# Substitutions in a nanobody against a Thermoplasmata homing endonuclease

The target was a homing endonuclease LAGLIDADG domain-containing protein from Thermoplasmata.

Target sequence, possibly one domain of the protein: MIDTNTAPVIATFIDKRGCFYYRTNERGHHFHTFKISTVDASIIRLLYRLTNMGHVKENTNSNGKITYTWLVHSRSELYHLLTNVIPYLKNRRKEAEEMLEFLKYKRRQHRFTPETARAAVSRRYQPSAK

Starting nanobody, numbered sequentially along the chain: QVQLQESGGGLVQAGGSLRLSCAASGRTSSPSFMAWFRQTPGKEREFVAAIFRYTGITLYADSVKGRLTISRGNAKNTVSLQMNVLKPDDTAVYYCAAGEFLLDENRLYWGQGTQVTVSS

All structures and effects on binding were computed with a structure prediction model, and none was measured.

## Trial 1: F52H and Y54I

Together, the CDR2 substitutions F52H and Y54I sharply decreased predicted affinity relative to the starting design, which remained the baseline. Binder F52 had rested against target E98 and E101, while binder Y54 had lain against target K94 and E98. Aromatic rings can cover the hydrocarbon stems of such charged residues, and the smaller replacements may have done this less well. However, the model could not place the variant reliably, and neither substitution could be blamed alone.

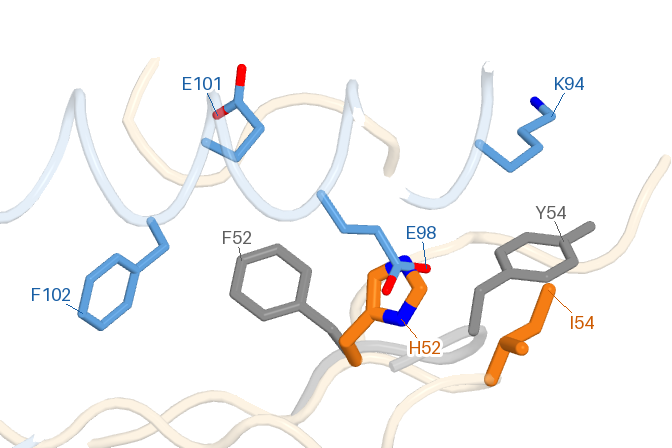
F52H and Y54I overlaid on the baseline pose near target K94, E98 and E101, with old side chains gray, new ones orange and target residues blue. These views use one predicted model apiece and draw its polar contacts as dashes; only those that persist from model to model count as bonds in the text.

## Trial 2: F52K and T55L

With F52K and T55L, the nanobody was less likely to bind, by the model, and the baseline stood. Binder T55 had touched target E95 and E98 and hydrogen-bonded to E98 through both its side chain and the backbone. Leucine removed the hydroxyl, while lysine replaced the ring beside target E98 and E101. A positive charge looked well matched to those glutamates, but no dependable pose emerged to support a salt bridge.

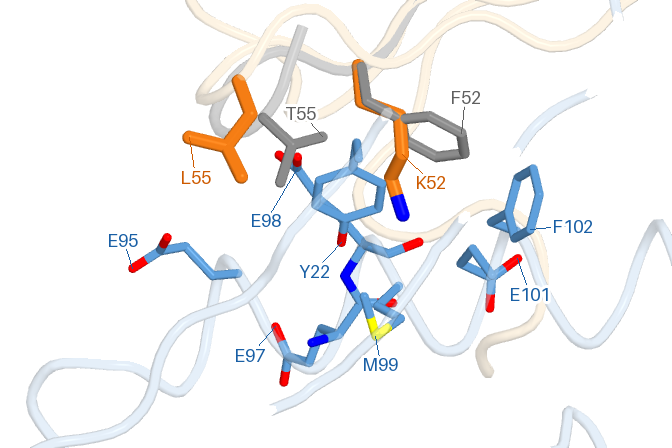
F52K and T55L overlaid on the baseline pose near target E95, E98, M99 and E101.

## Trial 3: F52Y and Y54I

The pair F52Y and Y54I was predicted to be harmless, but offered no clear gain and was not kept. Binder Y52 preserved the contacts with target E98 and E101 and added a hydrogen bond to E101. Binder I54 still met target K94 and E98 and also reached E95. The pose moved, letting binder S32 hydrogen-bond to target K94 and binder F101 lean on target E101. Because trial 1 also contained Y54I, the comparison showed that the model much preferred tyrosine to histidine at position 52 in this setting.

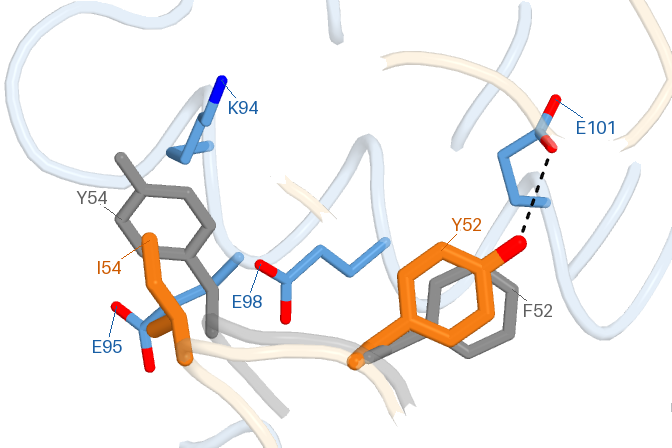
F52Y and Y54I near target K94, E95, E98 and E101, with the old binder overlaid on the new pose.

## Trial 4: E100Y and L103H

In CDR3, E100Y with L103H was predicted to be very harmful, so both were dropped. Binder E100 had only grazed target K94 and E101, whereas binder L103 had nestled against target K104, Y105 and R108. That ring and those long side-chain stems plausibly suited leucine better than the more polar histidine. The variant had no trustworthy pose, though, and the new tyrosine could also have contributed.

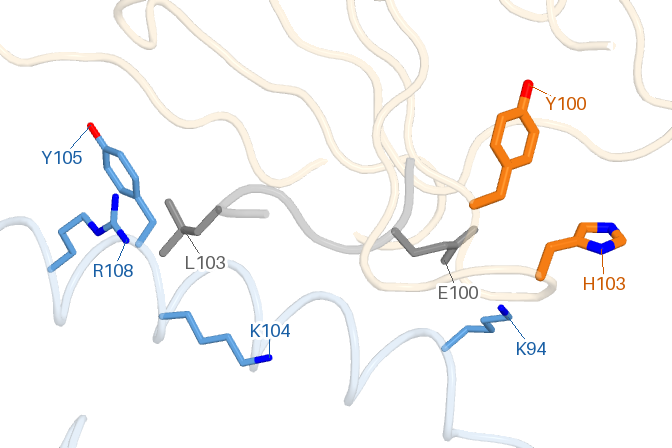
E100Y and L103H overlaid on the baseline pose near target K94, K104, Y105 and R108.

## Trial 5: L59F and L103Y

Predicted affinity fell steeply with L59F and L103Y, leaving the baseline unchanged. Binder L59 had contacted target F102 and Y105, and binder L103 had also leaned on Y105. Two bulkier, stiffer side chains around the same tyrosine may have crowded it, although the variant's placement was too uncertain to confirm this.

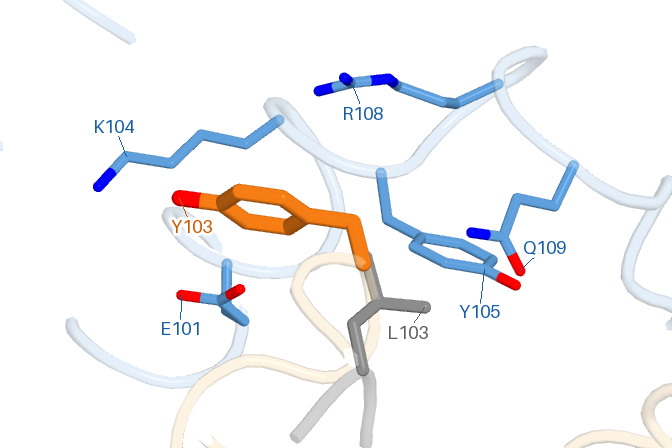
L103Y with target E101, K104, Y105, R108 and Q109.

## Trial 6: T55L

On its own, T55L greatly increased predicted affinity, and this design became the baseline. The binder gave up threonine's side-chain hydrogen bond to target E98 but retained the backbone one. Leucine stayed against target E95 and extended to F20 and M99. Covering those hydrophobic residues probably outweighed the lost polar contact. The result also pointed to F52K as the damaging substitution in trial 2, where it had masked a useful partner.

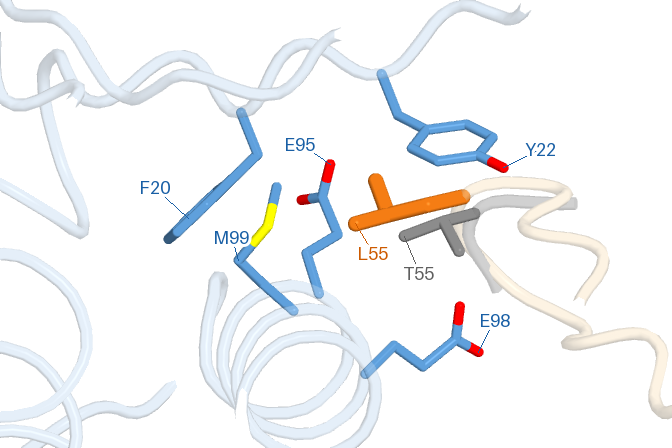
T55L with target F20, Y22, E95, E98 and M99.

## Trial 7: F52L

F52L made binding less likely, by the model, and was set aside. Binder F52 had spanned target E98 and E101, but leucine reached only E98. Losing the E101 contact without a compensating change elsewhere in the loop was a plausible cause.

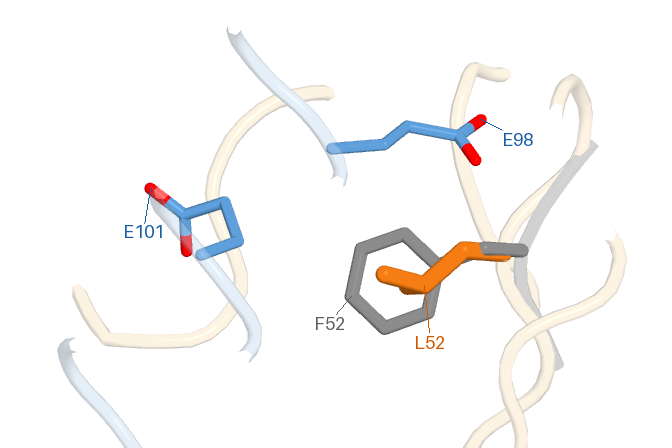
F52L with target E98 and E101.

## Trial 8: Y54E and L55K

Combining Y54E with L55K caused a large decrease in predicted affinity, and neither was retained. On paper the charges were complementary, since binder position 54 lay beside target K94 and position 55 beside target E95. Yet the new glutamate would also have been near target E98, and the lysine would have brought a charge toward the hydrophobic F20 and M99. Either could have been costly, but the model settled on no convincing arrangement that might distinguish them.

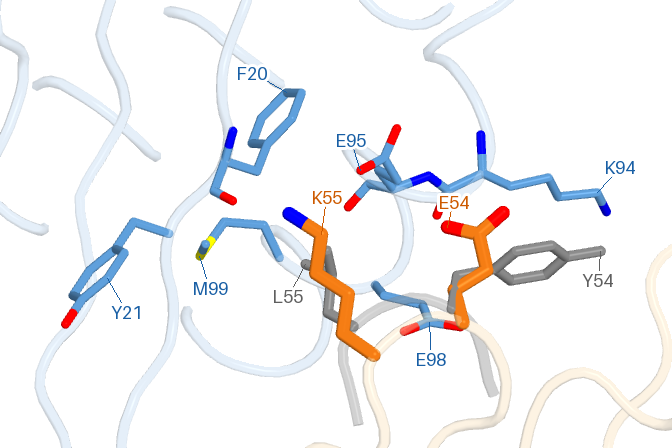
Y54E and L55K overlaid on the baseline pose near target F20, K94, E95, E98 and M99.

## Trial 9: L55A

L55A was predicted to be strongly harmful, so leucine stayed. Alanine touched target Y22 and E98 in place of F20, E95 and M99. As the binder repositioned, its S32 gained a hydrogen bond to target E98, but backbone hydrogen bonds were lost between binder R53 and target E98 and between binder T58 and target Y22. Alongside trial 6, this suggested that a sizeable nonpolar side chain here both covered the hydrophobic patch and held the loop in register.

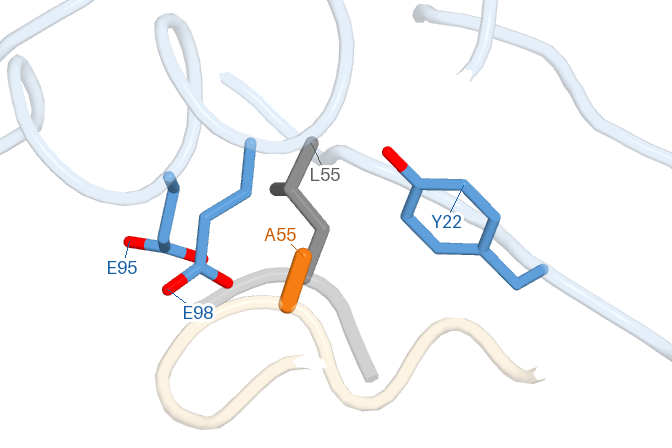
L55A near target Y22, E95 and E98, with the old binder overlaid on the new pose.

## Trial 10: F52G and I57S

Predicted affinity increased with F52G and I57S, and both joined T55L in the baseline. Glycine left binder position 52 only brushing target E98. Binder S57 kept isoleucine's contacts with target Y22 and F102 while adding side-chain hydrogen bonds to H32 and E98 and a backbone one to E98. The pose adjusted, bringing binder F33 against target E98 and E101, which the F52 ring had covered. Binder Y54 moved its packing from target E98 to E95, and binder Y60 lost a backbone hydrogen bond to target Y105.

The new hydrogen bonds and the stand-in ring may have explained why losing F52 was tolerated here, unlike in trial 7. The gain belonged to the pair, as neither substitution was tested alone.

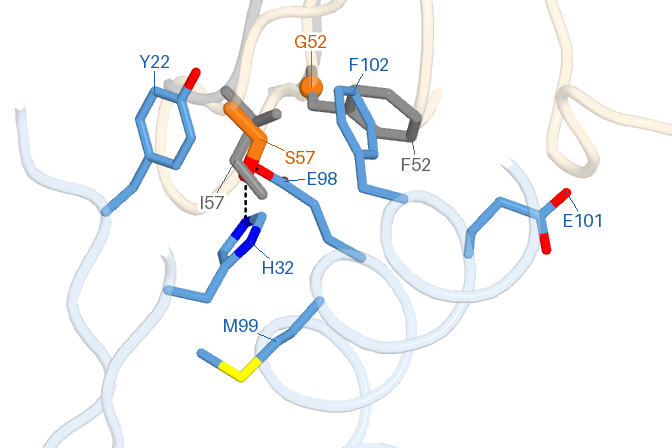
F52G and I57S with target Y22, H32, E98, E101 and F102.

## Trial 11: F101G

F101G left predicted affinity essentially unchanged and was not adopted. Binder position 101, in CDR3, made only glancing contact with target E101 before and after, although binder L102 picked up a contact with target F102. The ring that was removed apparently contributed little to the interface.

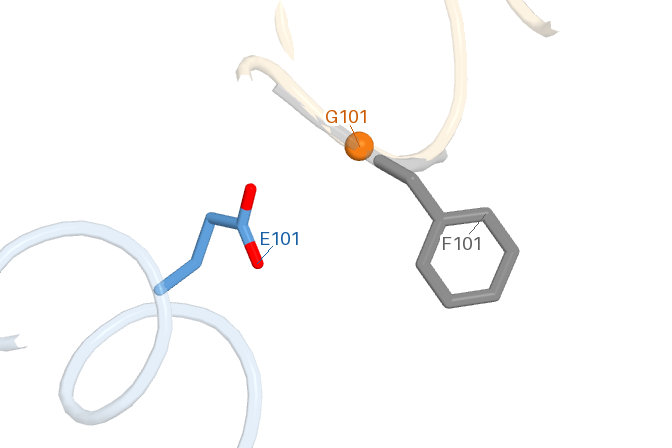
F101G near target E101, with the old binder overlaid on the new pose.

## Trial 12: S57E

By the model, S57E made the nanobody far less likely to bind, and serine was kept. The small hydroxyl of binder S57 had hydrogen-bonded to target H32 and E98. Glutamate was longer and would have placed a negative charge near E98. Crowding and repulsion were reasonable explanations, but no reliable structure was available to check them.

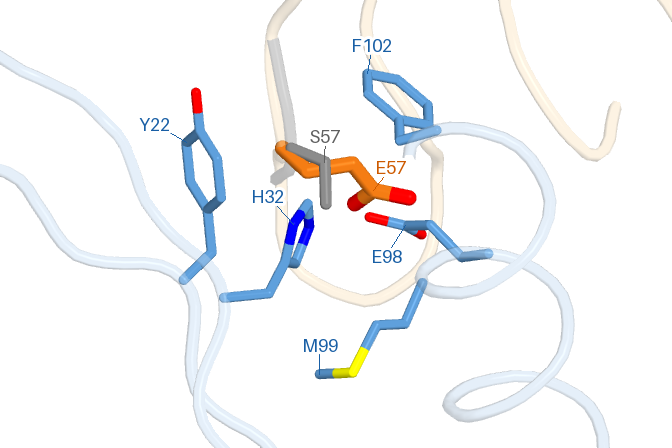
S57E overlaid on the baseline pose near target Y22, H32, E98 and F102.

## Trial 13: Y54I and S57I

A large drop in predicted affinity followed Y54I and S57I, so the baseline held. Binder I54 stayed against target K94 but lost E95. Binder I57 touched target Y22, H32, M99 and F102, yet could not make serine's side-chain hydrogen bonds. Both positions kept their backbone hydrogen bonds to target E98. Since Y54I had been tolerated in trial 3, the missing serine hydroxyl seemed the likelier cause, though that earlier design had differed at other positions.

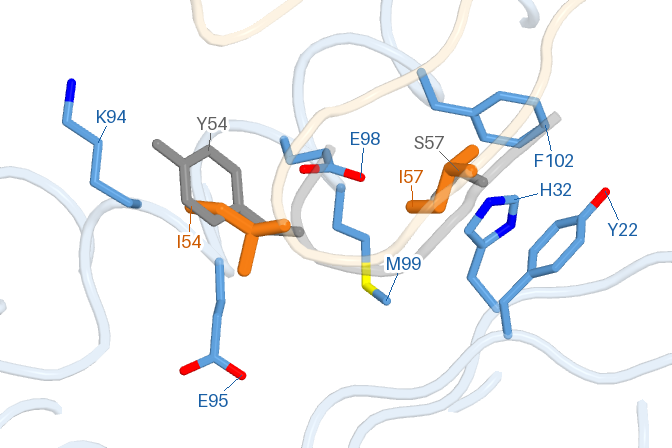
Y54I and S57I with target Y22, H32, K94, E95, E98 and F102.

## Trial 14: S57E and L103F

S57E paired with L103F was predicted to be highly harmful, and both were discarded. In an altered pose, binder E57 hydrogen-bonded to target H32 but no longer engaged E98. Binder T58 lost its hydrogen bonds to target Y22, while binder G56 gained a backbone bond to Y22 and binder L102 met target F102. Binder F103 preserved leucine's contacts and added packing against target E101. Given trial 12, S57E could have accounted for the loss, leaving the effect of L103F unresolved.

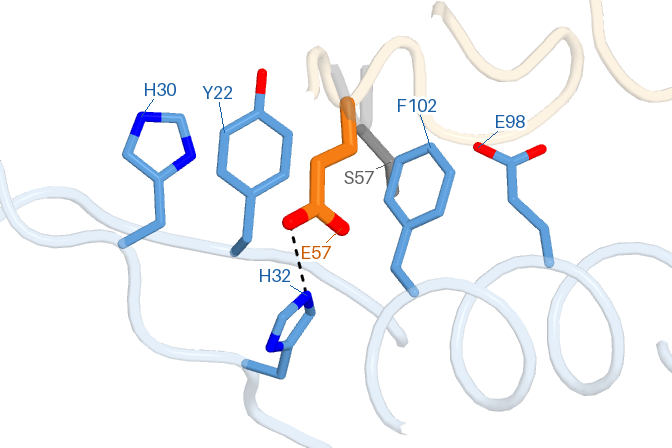
S57E with target Y22, H30, H32, E98 and F102.

## Trial 15: S32L and D104L

S32L in CDR1 and D104L in CDR3 were together predicted to be helpful, and both entered the baseline. Binder S32 had scarcely reached target K94, whereas leucine lay against E97, E98 and E101, probably covering their hydrocarbon stems. Binder position 104 had no consistent target contact in either form. Elsewhere, binder A50 gained contact with target F102, and binder L102 with target Y105. Binder F33 left target E98 and E101, and binder L103 lost a backbone hydrogen bond to E101. The contacts made S32L the more obvious contributor, but an indirect effect of D104L could not be excluded.

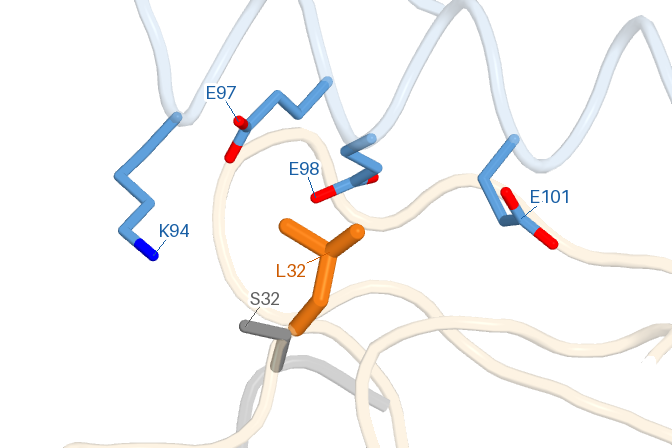
S32L with target K94, E97, E98 and E101.

## The final design and what the predictions favored

The best design carried S32L, F52G, T55L, I57S and D104L, and its predicted affinity was far higher than that of the starting nanobody.

Final sequence: QVQLQESGGGLVQAGGSLRLSCAASGRTSSPLFMAWFRQTPGKEREFVAAIGRYLGSTLYADSVKGRLTISRGNAKNTVSLQMNVLKPDDTAVYYCAAGEFLLLENRLYWGQGTQVTVSS

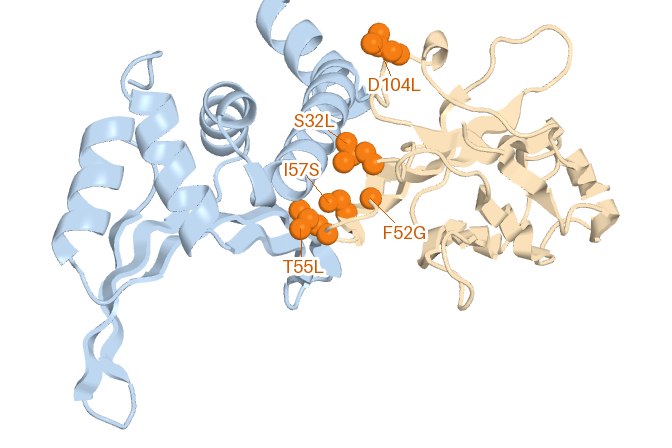
The whole final complex, with the target pale blue, the binder pale orange and the side chains that differ from the start as orange spheres.

The predictions favored a CDR2 loop fastened to target E98 by backbone hydrogen bonds from binder positions 53 to 57, with binder T58 hydrogen-bonded to target Y22. The clearest preference was for leucine at position 55, nonpolar and long enough to reach target F20 and M99. At position 57, a small hydroxyl bonding to target H32 and E98 was favored in combination with glycine at 52.

Around that core, the model favored uncharged side chains lying along the target's helical face. Binder Y54 covered target K94 and E95, and binder L32, introduced alongside L104, covered target E97, E98 and E101. Binder F47, L59, L102 and L103 gathered around target Y105, while the ring of binder F101 appeared dispensable.

The predictions argued against shrinking binder position 55, placing glutamate at 57, or trimming the ring at 52 without compensation. Paired changes that put histidine or tyrosine at 103 also fared badly. Although this target surface was rich in glutamate and lysine, every variant that added a charge at binder position 52, 54, 55 or 57 lowered predicted affinity, so the model's preference lay with close nonpolar packing and neutral hydrogen-bonding groups.